# An antibody Fv against a Mesorhizobium Hpt domain-containing protein

The target, an Hpt domain-containing protein from Mesorhizobium: MISDPWNQIRKRFVERCRGDLHRLRESRSSGAYRDSAETLSVLVAIAHSLAGAGGTLGFPEISSRAVELESLLIEGKIDDRTSAALDQLIQAVETVSDRSD

The starting Fv, with its heavy chain (HC) and light chain (LC) each numbered sequentially: VH: DVQLQESGPSLVKPSQTLSLTCSVTGDSPNRGFWSWIRKFPGNRLEYMGYVRGKDKPYYNPSLKSRISITRDTSKNQYYLDLNSVTTEDTATYYCANFLRGYWGQGTLVTVSA VL: DIVLTQSPATLSVTPGNSVSLSCRASQSVEDLLHWYQQKSHESPRLLIKYASSRASGIPSRFRGRGRGTRFRLSINSVETEDFGMYFCQQLYSDVFTFGGGTKLEIK

Folding the sequences together gives this model.
């Protein structure tokens, strides 16, 4: 039986999601991305990475929520829509992170 | 489309304050991160700092308390003040939008007696 | 401060050939690295964001790769309009430092 290389890539993505979940929750709790460019920069980079990898690896809910959050952050729209988009991404990432449990 | 344009003096004497204006069109300096960056002779770039929508600025520690970045939303402008300049502050100064990657044209400021 | 070291300082190339430019960070910046092009008497132009994503309107001959501390910008089949300065910038930590630049010039 030949090992499925896509399955290994998906497993690494799920592990990355557990680390990203911690960082997303921290960002949501602190709200520092509203006032700190370095914290915002990291949040945008997480969203950008999840948007690309999620779509490629068959996690469309993560991808769509990540695209929405990234767009709002880059446009400088730091309001309740941004908080809601971050909550939606956290929920999508939580769902994937719990699959191995 | 966002456009940024620097204006101010091209020559400043040592110990004076260097004051520059960035005029913004196509967006408002009320939201997002609005930066100053300078390029020294020899092509070294230095990020100087930013101001954001709630007027909470960040300043590069290398500039200590010499720097102030402020905004006037009624004029769609933001500003750089750099106090107590020396000849080592001679550089081309750029205003920029942090996340959108837009840069102004740049203005050369020479500090000379 | 995170130091970005670009090499080579100058790269001479005949149009049509391909080149690779290096940017090395003193500590991990994850993928938070941008590449800029600056031609004489122009403002910097964003080429690559987040190590590998081309900015809007950037030709596909520009490709970025890397993560952590080692990053490369490749230009396949260099065109005459590509000559100028190239800078990397990290956006991982405040000060948002730049590399010293690579000058791409005609051989």
């Amino acid at each position: 039986m030949i090992s499925d290389p896509w399955n290994q890539i998906r497993k690494r993505f799920v592990e990355r999601c557990r680390g990203d979940l911690h960082r997303l929750r921290e960002s949501r709790s602190s709200g520092a991305y509203r006032d700190s460019a370095e914290t915002l920069s990291v949040l945008v980079a997480i969203a950008h990475s999840l948007a690309g990898a999620g779509g490629t690896l068959g996690f469309p809910e993560i991808s769509s929520r990540a695209v929405e959050l990234e767009s709002l952050l880059i446009e400088g729209k730091i309001d309740d829509r941004t908080s809601a988009a971050l909550d939606q991404l956290i929920q999508a990432v939580e769902t994937v992170s719990d699959r191995s449990d | 489309d966002v456009q940024l344009q620097e204006s101010g003096p091209s020559l400043v004497k040592p110990s004076q304050t260097l004051s520059l204006t960035c005029s913004v069109t196509g967006d408002s300096p009320n939201r997002g991160f609005w930066s100053w960056i300078r390029k020294f002779p020899g092509n070294r770039l230095e990020y100087m700092g930013y101001v954001r929508g709630k007027d909470k600025p960040y300043y590069n520690p290398s500039l200590k308390s010499r720097i102030s970045i402020t905004r006037d939303t009624s004029k769609n402008q933001y500003y750089l003040d750099l106090n107590s300049v020396t000849t080592e502050d001679t550089a081309t100064y750029y205003c920029a939008n942090f996340l959108r990657g837009y840069w102004g044209q740049g203005t050369l400021v020479t500090v000379s007696a | 401060d995170i130091v970005l070291t670009q090499s080579p300082a100058t790269l001479s190339v005949t149009p049509g050939n391909s080149v690779s430019l290096s940017c090395r960070a003193s500590q991990s910046v994850e993928d938070l690295l941008h590449w800029y092009q600056q031609k004489s008497h122009e403002s910097p132009r964003l080429l690559i964001k987040y190590a590998s994503s081309r900015a809007s309107g950037i030709p596909s001959r520009f490709r970025g790769r890397g993560r952590g501390t080692r990053f490369r910008l490749s230009i396949n089949s260099v065109e005459t309009e590509d000559f100028g300065m190239y800078f990397c910038q990290q956006l991982y930590s405040d000060v948002f430092t730049f590399g010293g630049g690579t000058k791409l010039e005609i051989k």

All structures and binding effects described here are computed predictions, not measurements.

## Trial 1: HC K56R and LC E30D

Once HC K56R and LC E30D are introduced, the Fv is predicted to become a much weaker binder. No reliable pose emerges. HC K56 has no steady contact to lose, whereas LC E30 forms a salt bridge with target R23. The shorter aspartate may not reach that partner, although either replacement could be responsible.

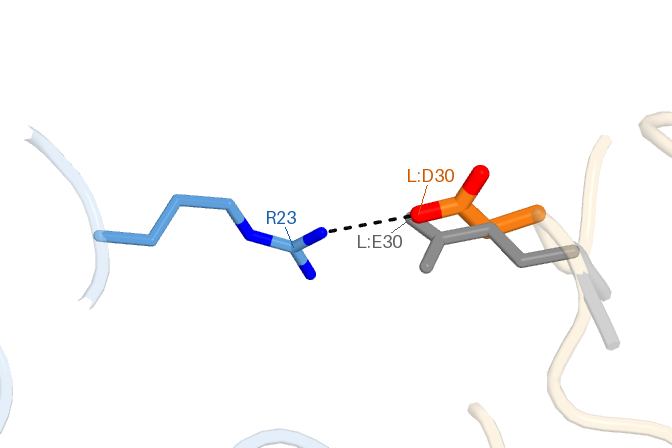
LC E30D and target R23, with the old side chain in gray, the new one in orange and the target in blue. Each close-up shows one of several predicted models, with close polar atoms joined by dashes; the text goes by what most predictions agree on, which may be fewer bonds.

## Trial 2: LC D31E

The predicted affinity of the LC D31E variant, set against the incumbent, comes out ahead. The aspartate only grazes target A45 and S49; glutamate, one methylene longer, forms a salt bridge with target R16. That reach plausibly outweighs the loss of a hydrogen bond from HC R31 to the target E75 backbone. The variant becomes the incumbent.

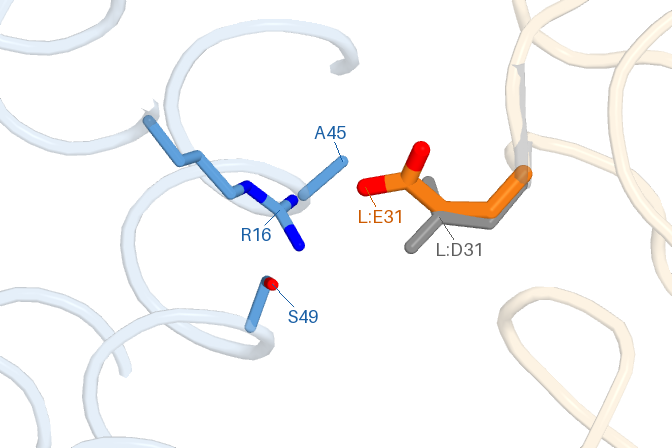
LC D31E with target R16, A45 and S49.

## Trial 3: LC L91H and Y92I

For LC L91H with Y92I, the takeaway is that predicted binding deteriorates sharply. LC L91 hydrogen-bonds to target S41 through its backbone, and LC Y92 only brushes target E38 and V42. The new side chains might distort this loop, but without a dependable pose the cause remains open.

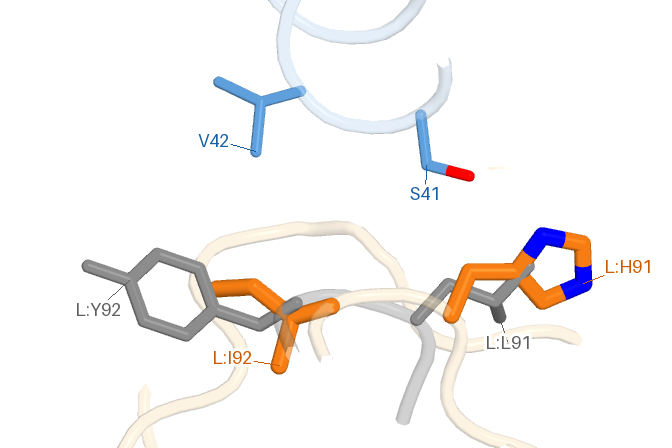
LC L91H and Y92I with target S41 and V42.

## Trial 4: HC Y50F with LC E30K, E31Y and D94N

The variant carrying HC Y50F and LC E30K, E31Y and D94N behaves in the model as a severely compromised binder. It has no credible pose. The replacements remove the HC Y50 hydroxyl, which bonds to the target A37 backbone, and the LC glutamates paired with target R23 and R16. These losses could mask any benefit of neutralizing LC D94 beside target E38.

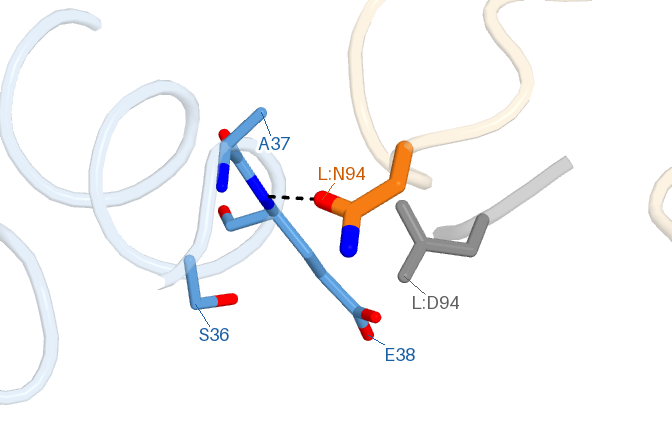
LC D94N with target S36, A37 and E38.

## Trial 5: HC R52F

With HC R52F in place, the Fv is expected to become a far weaker binder. The arginine packs against target R34, bonds to its backbone and forms a salt bridge with target D35. Phenylalanine yields no trustworthy pose, perhaps because a rigid, nonpolar ring fits poorly against this polar patch.

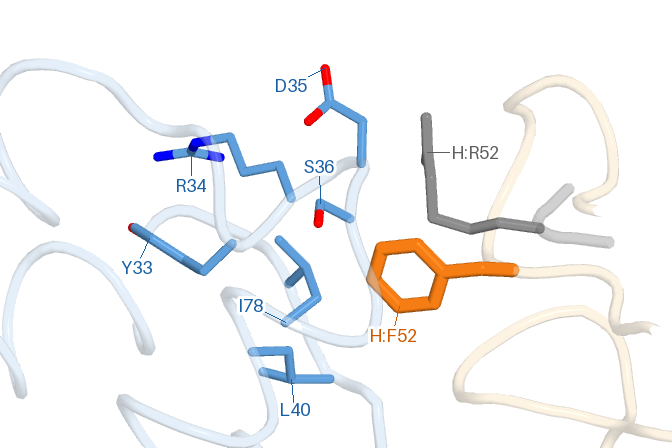
HC R52F with target R34, D35 and neighboring residues.

## Trial 6: HC P29V, R31N and R52S with LC F96Y

With HC P29V, R31N and R52S plus LC F96Y, computed affinity comes out behind the incumbent's. HC S52 rests against target D35 without the arginine's polar bonds, and HC N31 trades packing on target G76 for a glancing touch of I78. LC Y96 bonds to the target E38 backbone, while HC position 29 makes no steady contact either way. The pose shifts, costing HC F98 its contact with target S41 and obscuring individual effects.

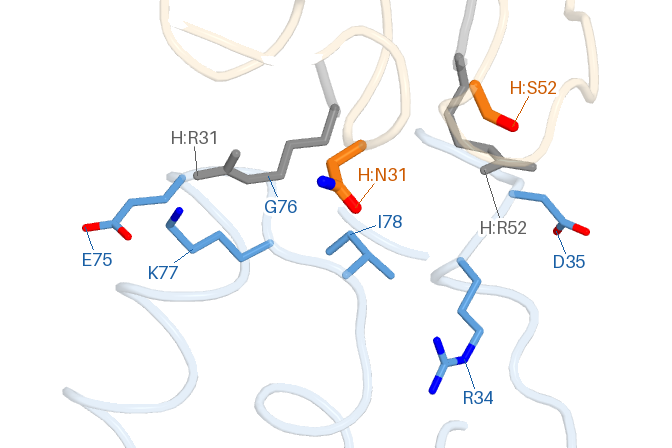
HC R52S and R31N with target R34, D35 and E75 through I78.

## Trial 7: LC L91A and D94N

The takeaway for LC L91A with D94N is that predicted binding holds about steady. Alanine keeps the backbone hydrogen bond to target S41, so that bond does not require leucine. LC N94 replaces a like-charge encounter with a side-chain hydrogen bond to target E38. The effects may be small or may cancel; the incumbent stays.

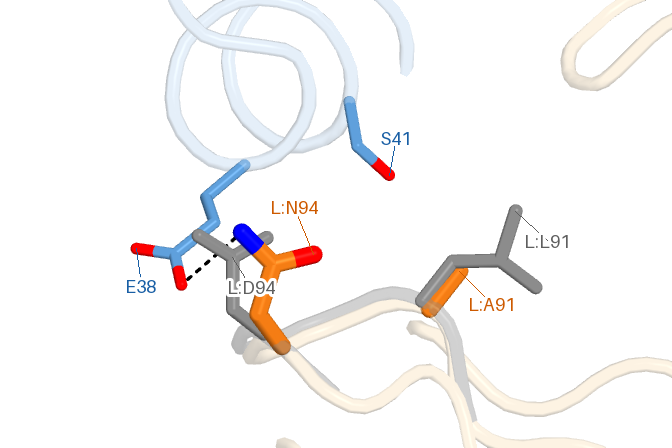
LC D94N and L91A with target E38 and S41.

## Trial 8: HC R52S and LC D94N

The variant with HC R52S and LC D94N is modelled as an improved binder. The serine gives up the arginine's contacts with target R34 and D35, but HC K56 now packs against D35, and HC D55 no longer sits close to that like charge. LC N94 keeps its backbone bond to target E38 without opposing its charge. Reduced repulsion may explain the gain, though neither replacement is tested alone. Both are carried forward.

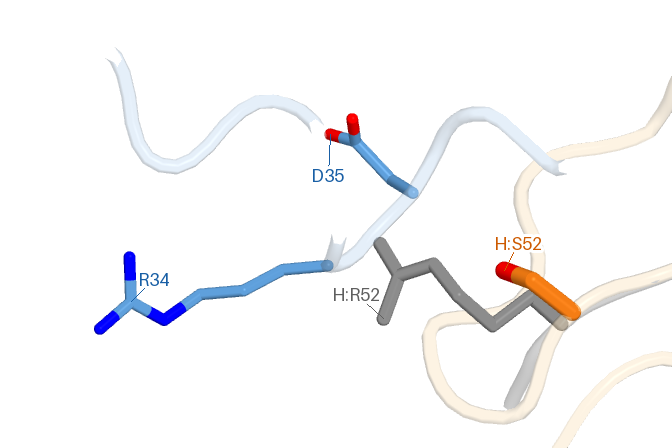
HC R52S with target R34 and D35.

## Trial 9: HC G53M, K54T and D55G with LC S53T

Once HC G53M, K54T and D55G and LC S53T are introduced, the Fv is predicted to become a tighter binder. Where glycine had no steady contact, HC M53 packs among target R34, L40, G76 and I78 and bonds backbone to backbone with R34. HC T54 exchanges lysine's repulsion with R34 for a hydrogen bond to target D35; HC G55, like the aspartate, has no steady contact. LC T53 keeps the bond to target H48 and adds packing.

New hydrogen bonds also join HC G32 to the target G76 backbone, HC Y50 to the D35 backbone and HC S52 to D35. A closer overall fit is the likely explanation, and the whole set enters the incumbent.

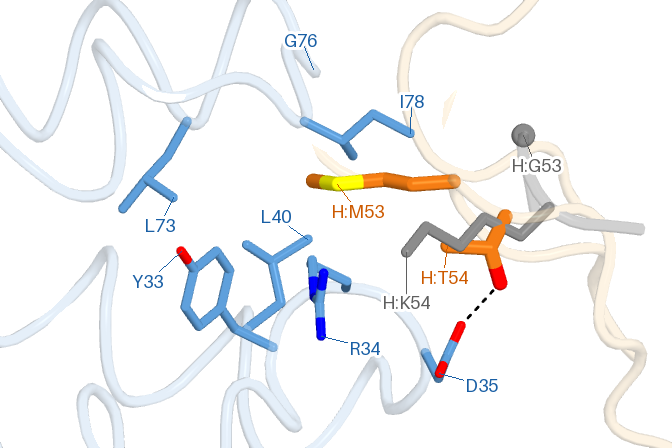
HC G53M and K54T with target R34, D35, L40, G76 and I78.

## Trial 10: HC S52D and LC L32W

Against the incumbent, the predicted affinity of the HC S52D, LC L32W variant comes out far behind. No pose is convincing. Aspartate puts a negative charge where serine bonds to target D35, and tryptophan may crowd target S41 and A45, against which leucine packs. Either could suffice.

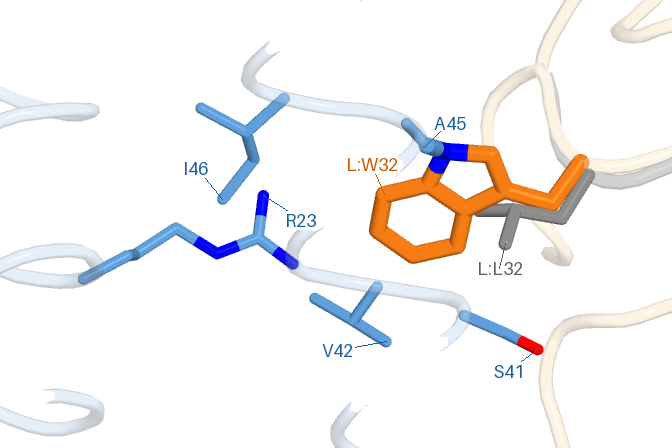
LC L32W with target R23, S41, V42, A45 and I46.

## Trial 11: HC Y50F and F98L with LC E31N and F96P

For HC Y50F and F98L with LC E31N and F96P, the computed takeaway is that binding deteriorates greatly. HC F50 still touches target A37 but cannot bond to the D35 and A37 backbone. HC L98 and LC P96 lose their predecessors' packing around A37, suggesting that this small residue is best enclosed by aromatic rings. The HC G32 bond to target G76 also goes. LC E31, which in this incumbent merely grazes target S49, gives way to a similarly peripheral asparagine.

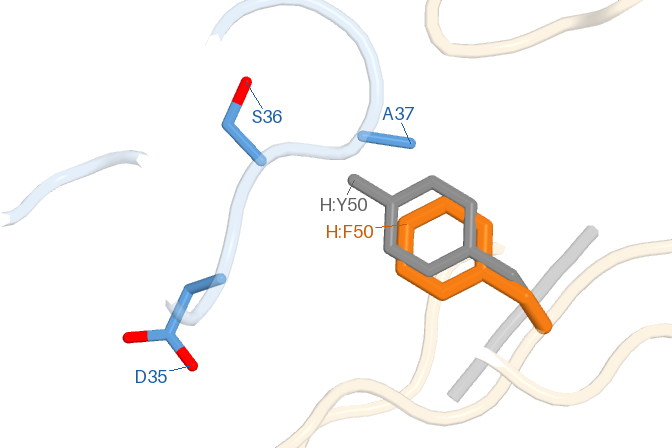
HC Y50F with target D35, S36 and A37.

## Trial 12: HC R31K and F98T

The HC R31K, F98T variant behaves in the prediction as a compromised binder. Lysine packs on target G76 rather than K77, avoiding a close like charge. Threonine, however, loses the phenylalanine's contacts with target A37 and S41, and HC Y50 and LC N94 lose hydrogen bonds to target D35 and E38, respectively. The missing ring is a plausible cause, though not an isolated one.

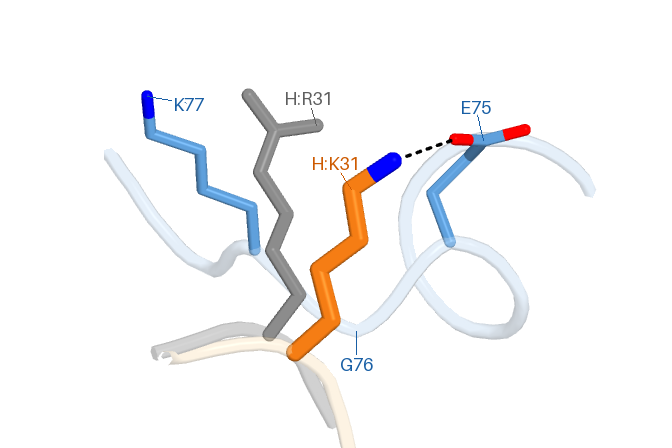
HC R31K with target E75, G76 and K77.

## Trial 13: HC G32H and T54K with LC L32W and L91Q

After HC G32H and T54K and LC L32W and L91Q are introduced, the modelled binder becomes much weaker. No pose can be trusted. Histidine adds bulk where glycine meets the target G76 backbone, and lysine restores a positive charge near target R34. Both LC replacements alter residues touching target S41, with tryptophan again a possible source of crowding.

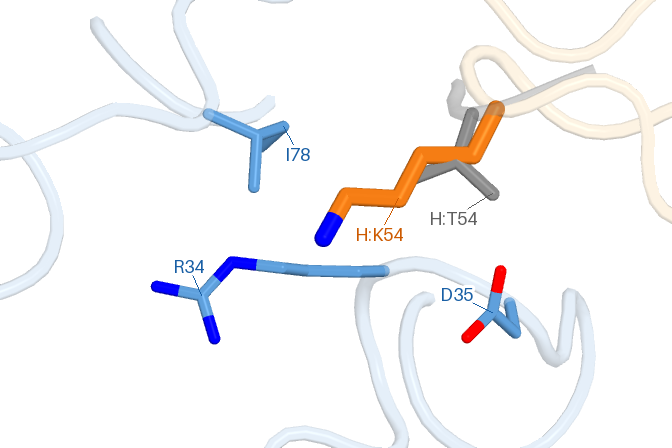
HC T54K with target R34, D35 and I78.

## Trial 14: HC L99I

The computed affinity of the HC L99I variant comes out about even with the incumbent's. Both isomers pack against target L40, V44 and I74, so this hydrophobic patch appears to tolerate a change in branching. Leucine is retained.

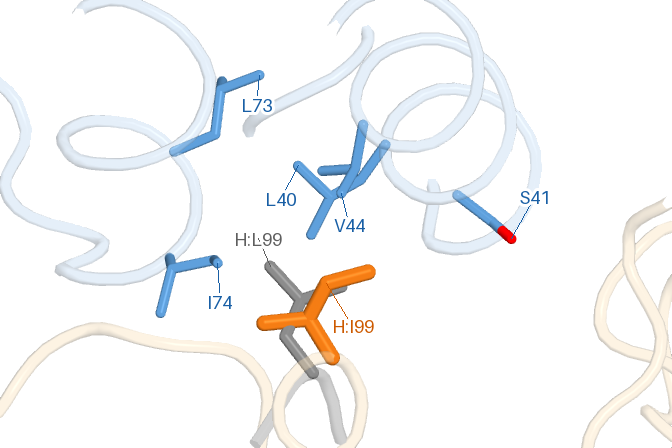
HC L99I with target L40, V44 and I74.

## Trial 15: HC G32E and T54G with LC L32K and Y50F

The takeaway for HC G32E and T54G with LC L32K and Y50F is that expected binding deteriorates markedly. HC E32 loses the backbone bond to target G76 and lies against acidic E75. HC G54 bonds to target D35 through its backbone but loses threonine's packing. LC K32 and F50 keep their predecessors' contacts and add target V42 and V44, respectively, although lysine brings charge to a largely nonpolar surface. HC M53 and F98 also lose packing, so the damage may be distributed.

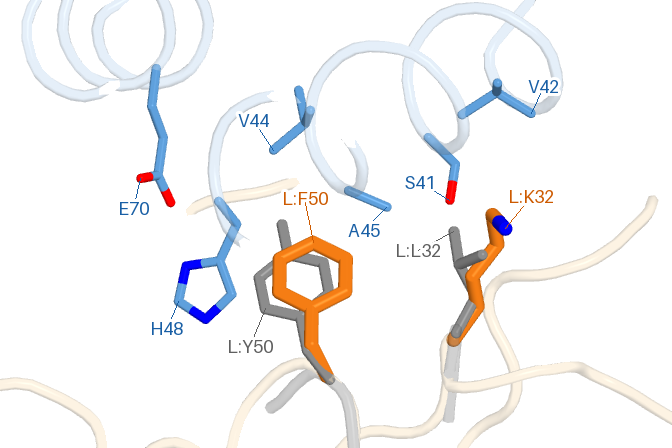
LC Y50F and L32K with target S41, V42, V44, A45, H48 and E70.

## Trial 16: HC S52N and L99N with LC Y92F and F96M

The variant bearing HC S52N and L99N and LC Y92F and F96M is modelled as a compromised binder. HC N99 trades packing on target L40, V44 and I74 for a bond to the L73 backbone, probably a poor exchange on a hydrophobic patch. HC N52 bonds to the target D35 backbone, while HC Y50 and M53 lose their bonds to the D35 and R34 backbone. The LC replacements preserve their contacts, and a new salt bridge from HC R100 to target E75 does not appear to compensate.

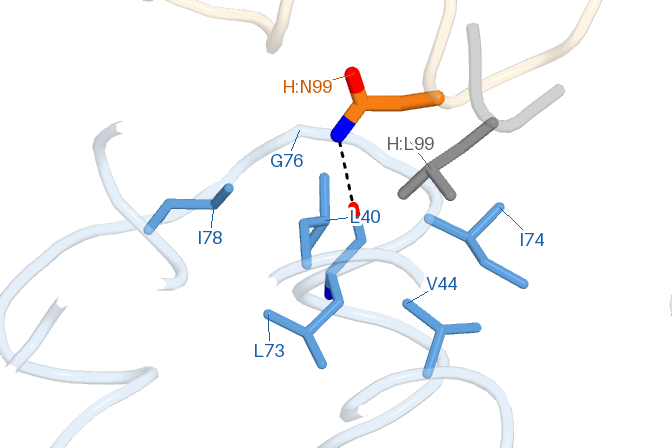
HC L99N with target L40, V44, L73 and I74.

## Trial 17: HC R31E and L99M with LC L91E and Y92L

Once HC R31E and L99M and LC L91E and Y92L are introduced, the Fv is predicted to become a weaker binder. The local contacts do not explain this: HC E31 turns repulsion with target K77 into a salt bridge, HC M99 keeps its hydrophobic partners, LC E91 retains the bond to target S41, and LC L92 remains peripheral. The cost may lie elsewhere, as HC G32 and Y50 lose their bonds to the target G76 and D35 backbone.

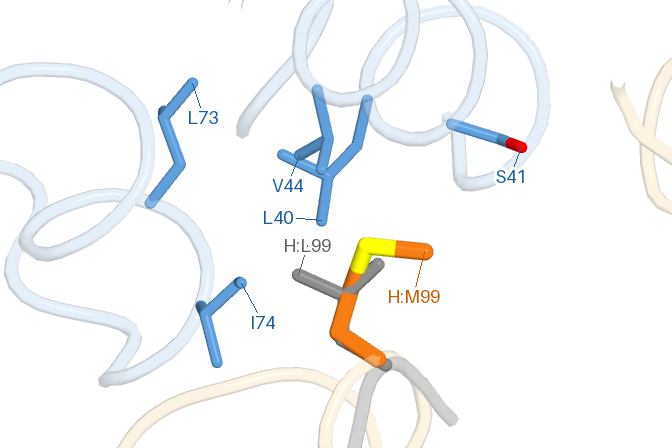
HC L99M with target L40, S41, V44, L73 and I74.

## The final design and what the target wants

The best design is the incumbent from trial 9, carrying HC R52S, G53M, K54T and D55G and LC D31E, S53T and D94N. It has a confidently modelled interface and is predicted to bind far better than the starting Fv.

Its sequence: VH: DVQLQESGPSLVKPSQTLSLTCSVTGDSPNRGFWSWIRKFPGNRLEYMGYVSMTGKPYYNPSLKSRISITRDTSKNQYYLDLNSVTTEDTATYYCANFLRGYWGQGTLVTVSA VL: DIVLTQSPATLSVTPGNSVSLSCRASQSVEELLHWYQQKSHESPRLLIKYASTRASGIPSRFRGRGRGTRFRLSINSVETEDFGMYFCQQLYSNVFTFGGGTKLEIK

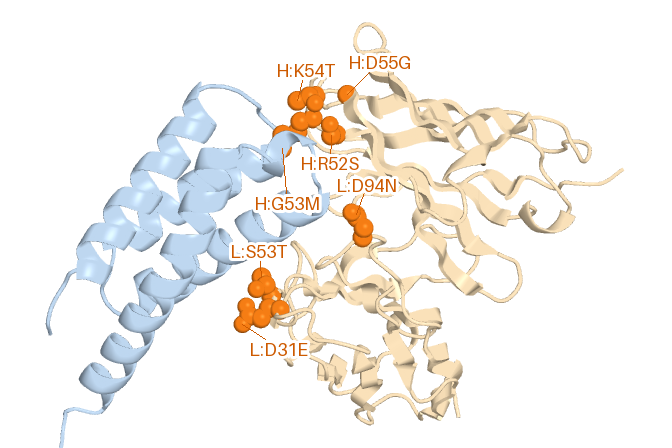
The final complex, with the target in pale blue, the binder in pale orange and side chains that differ from the start as orange spheres.

The predictions favor aromatic rings at HC 33, 50 and 98 and LC 96 around target A37, with the HC Y50 hydroxyl available to the target backbone. They favor methionine at HC 53 and leucine or isoleucine at HC 99 against the hydrophobic surface around target L40. Along the target helix from S41 to H48, the preferred design presents LC L32, Y50 and T53.

At the acidic target residues, the models favor neutral hydrogen-bonding partners: HC S52 and T54 at D35, supported by a salt bridge from HC K56, and LC S93 and N94 at E38. Glutamate suits LC 30, opposite target R23, and outperforms aspartate at LC 31, although its bridge to target R16 does not persist. Glycine at HC 32 accompanies close backbone contact with target G76.

The predictions argue against phenylalanine at HC 52. More tentatively, because the replacements come in groups, they disfavor acids facing target D35, bulk at HC 32 or LC 32, a polar residue at HC 99 and removal of the rings around target A37. A new salt bridge is not enough to improve predicted binding when hydrogen bonds to the target backbone are lost along the way.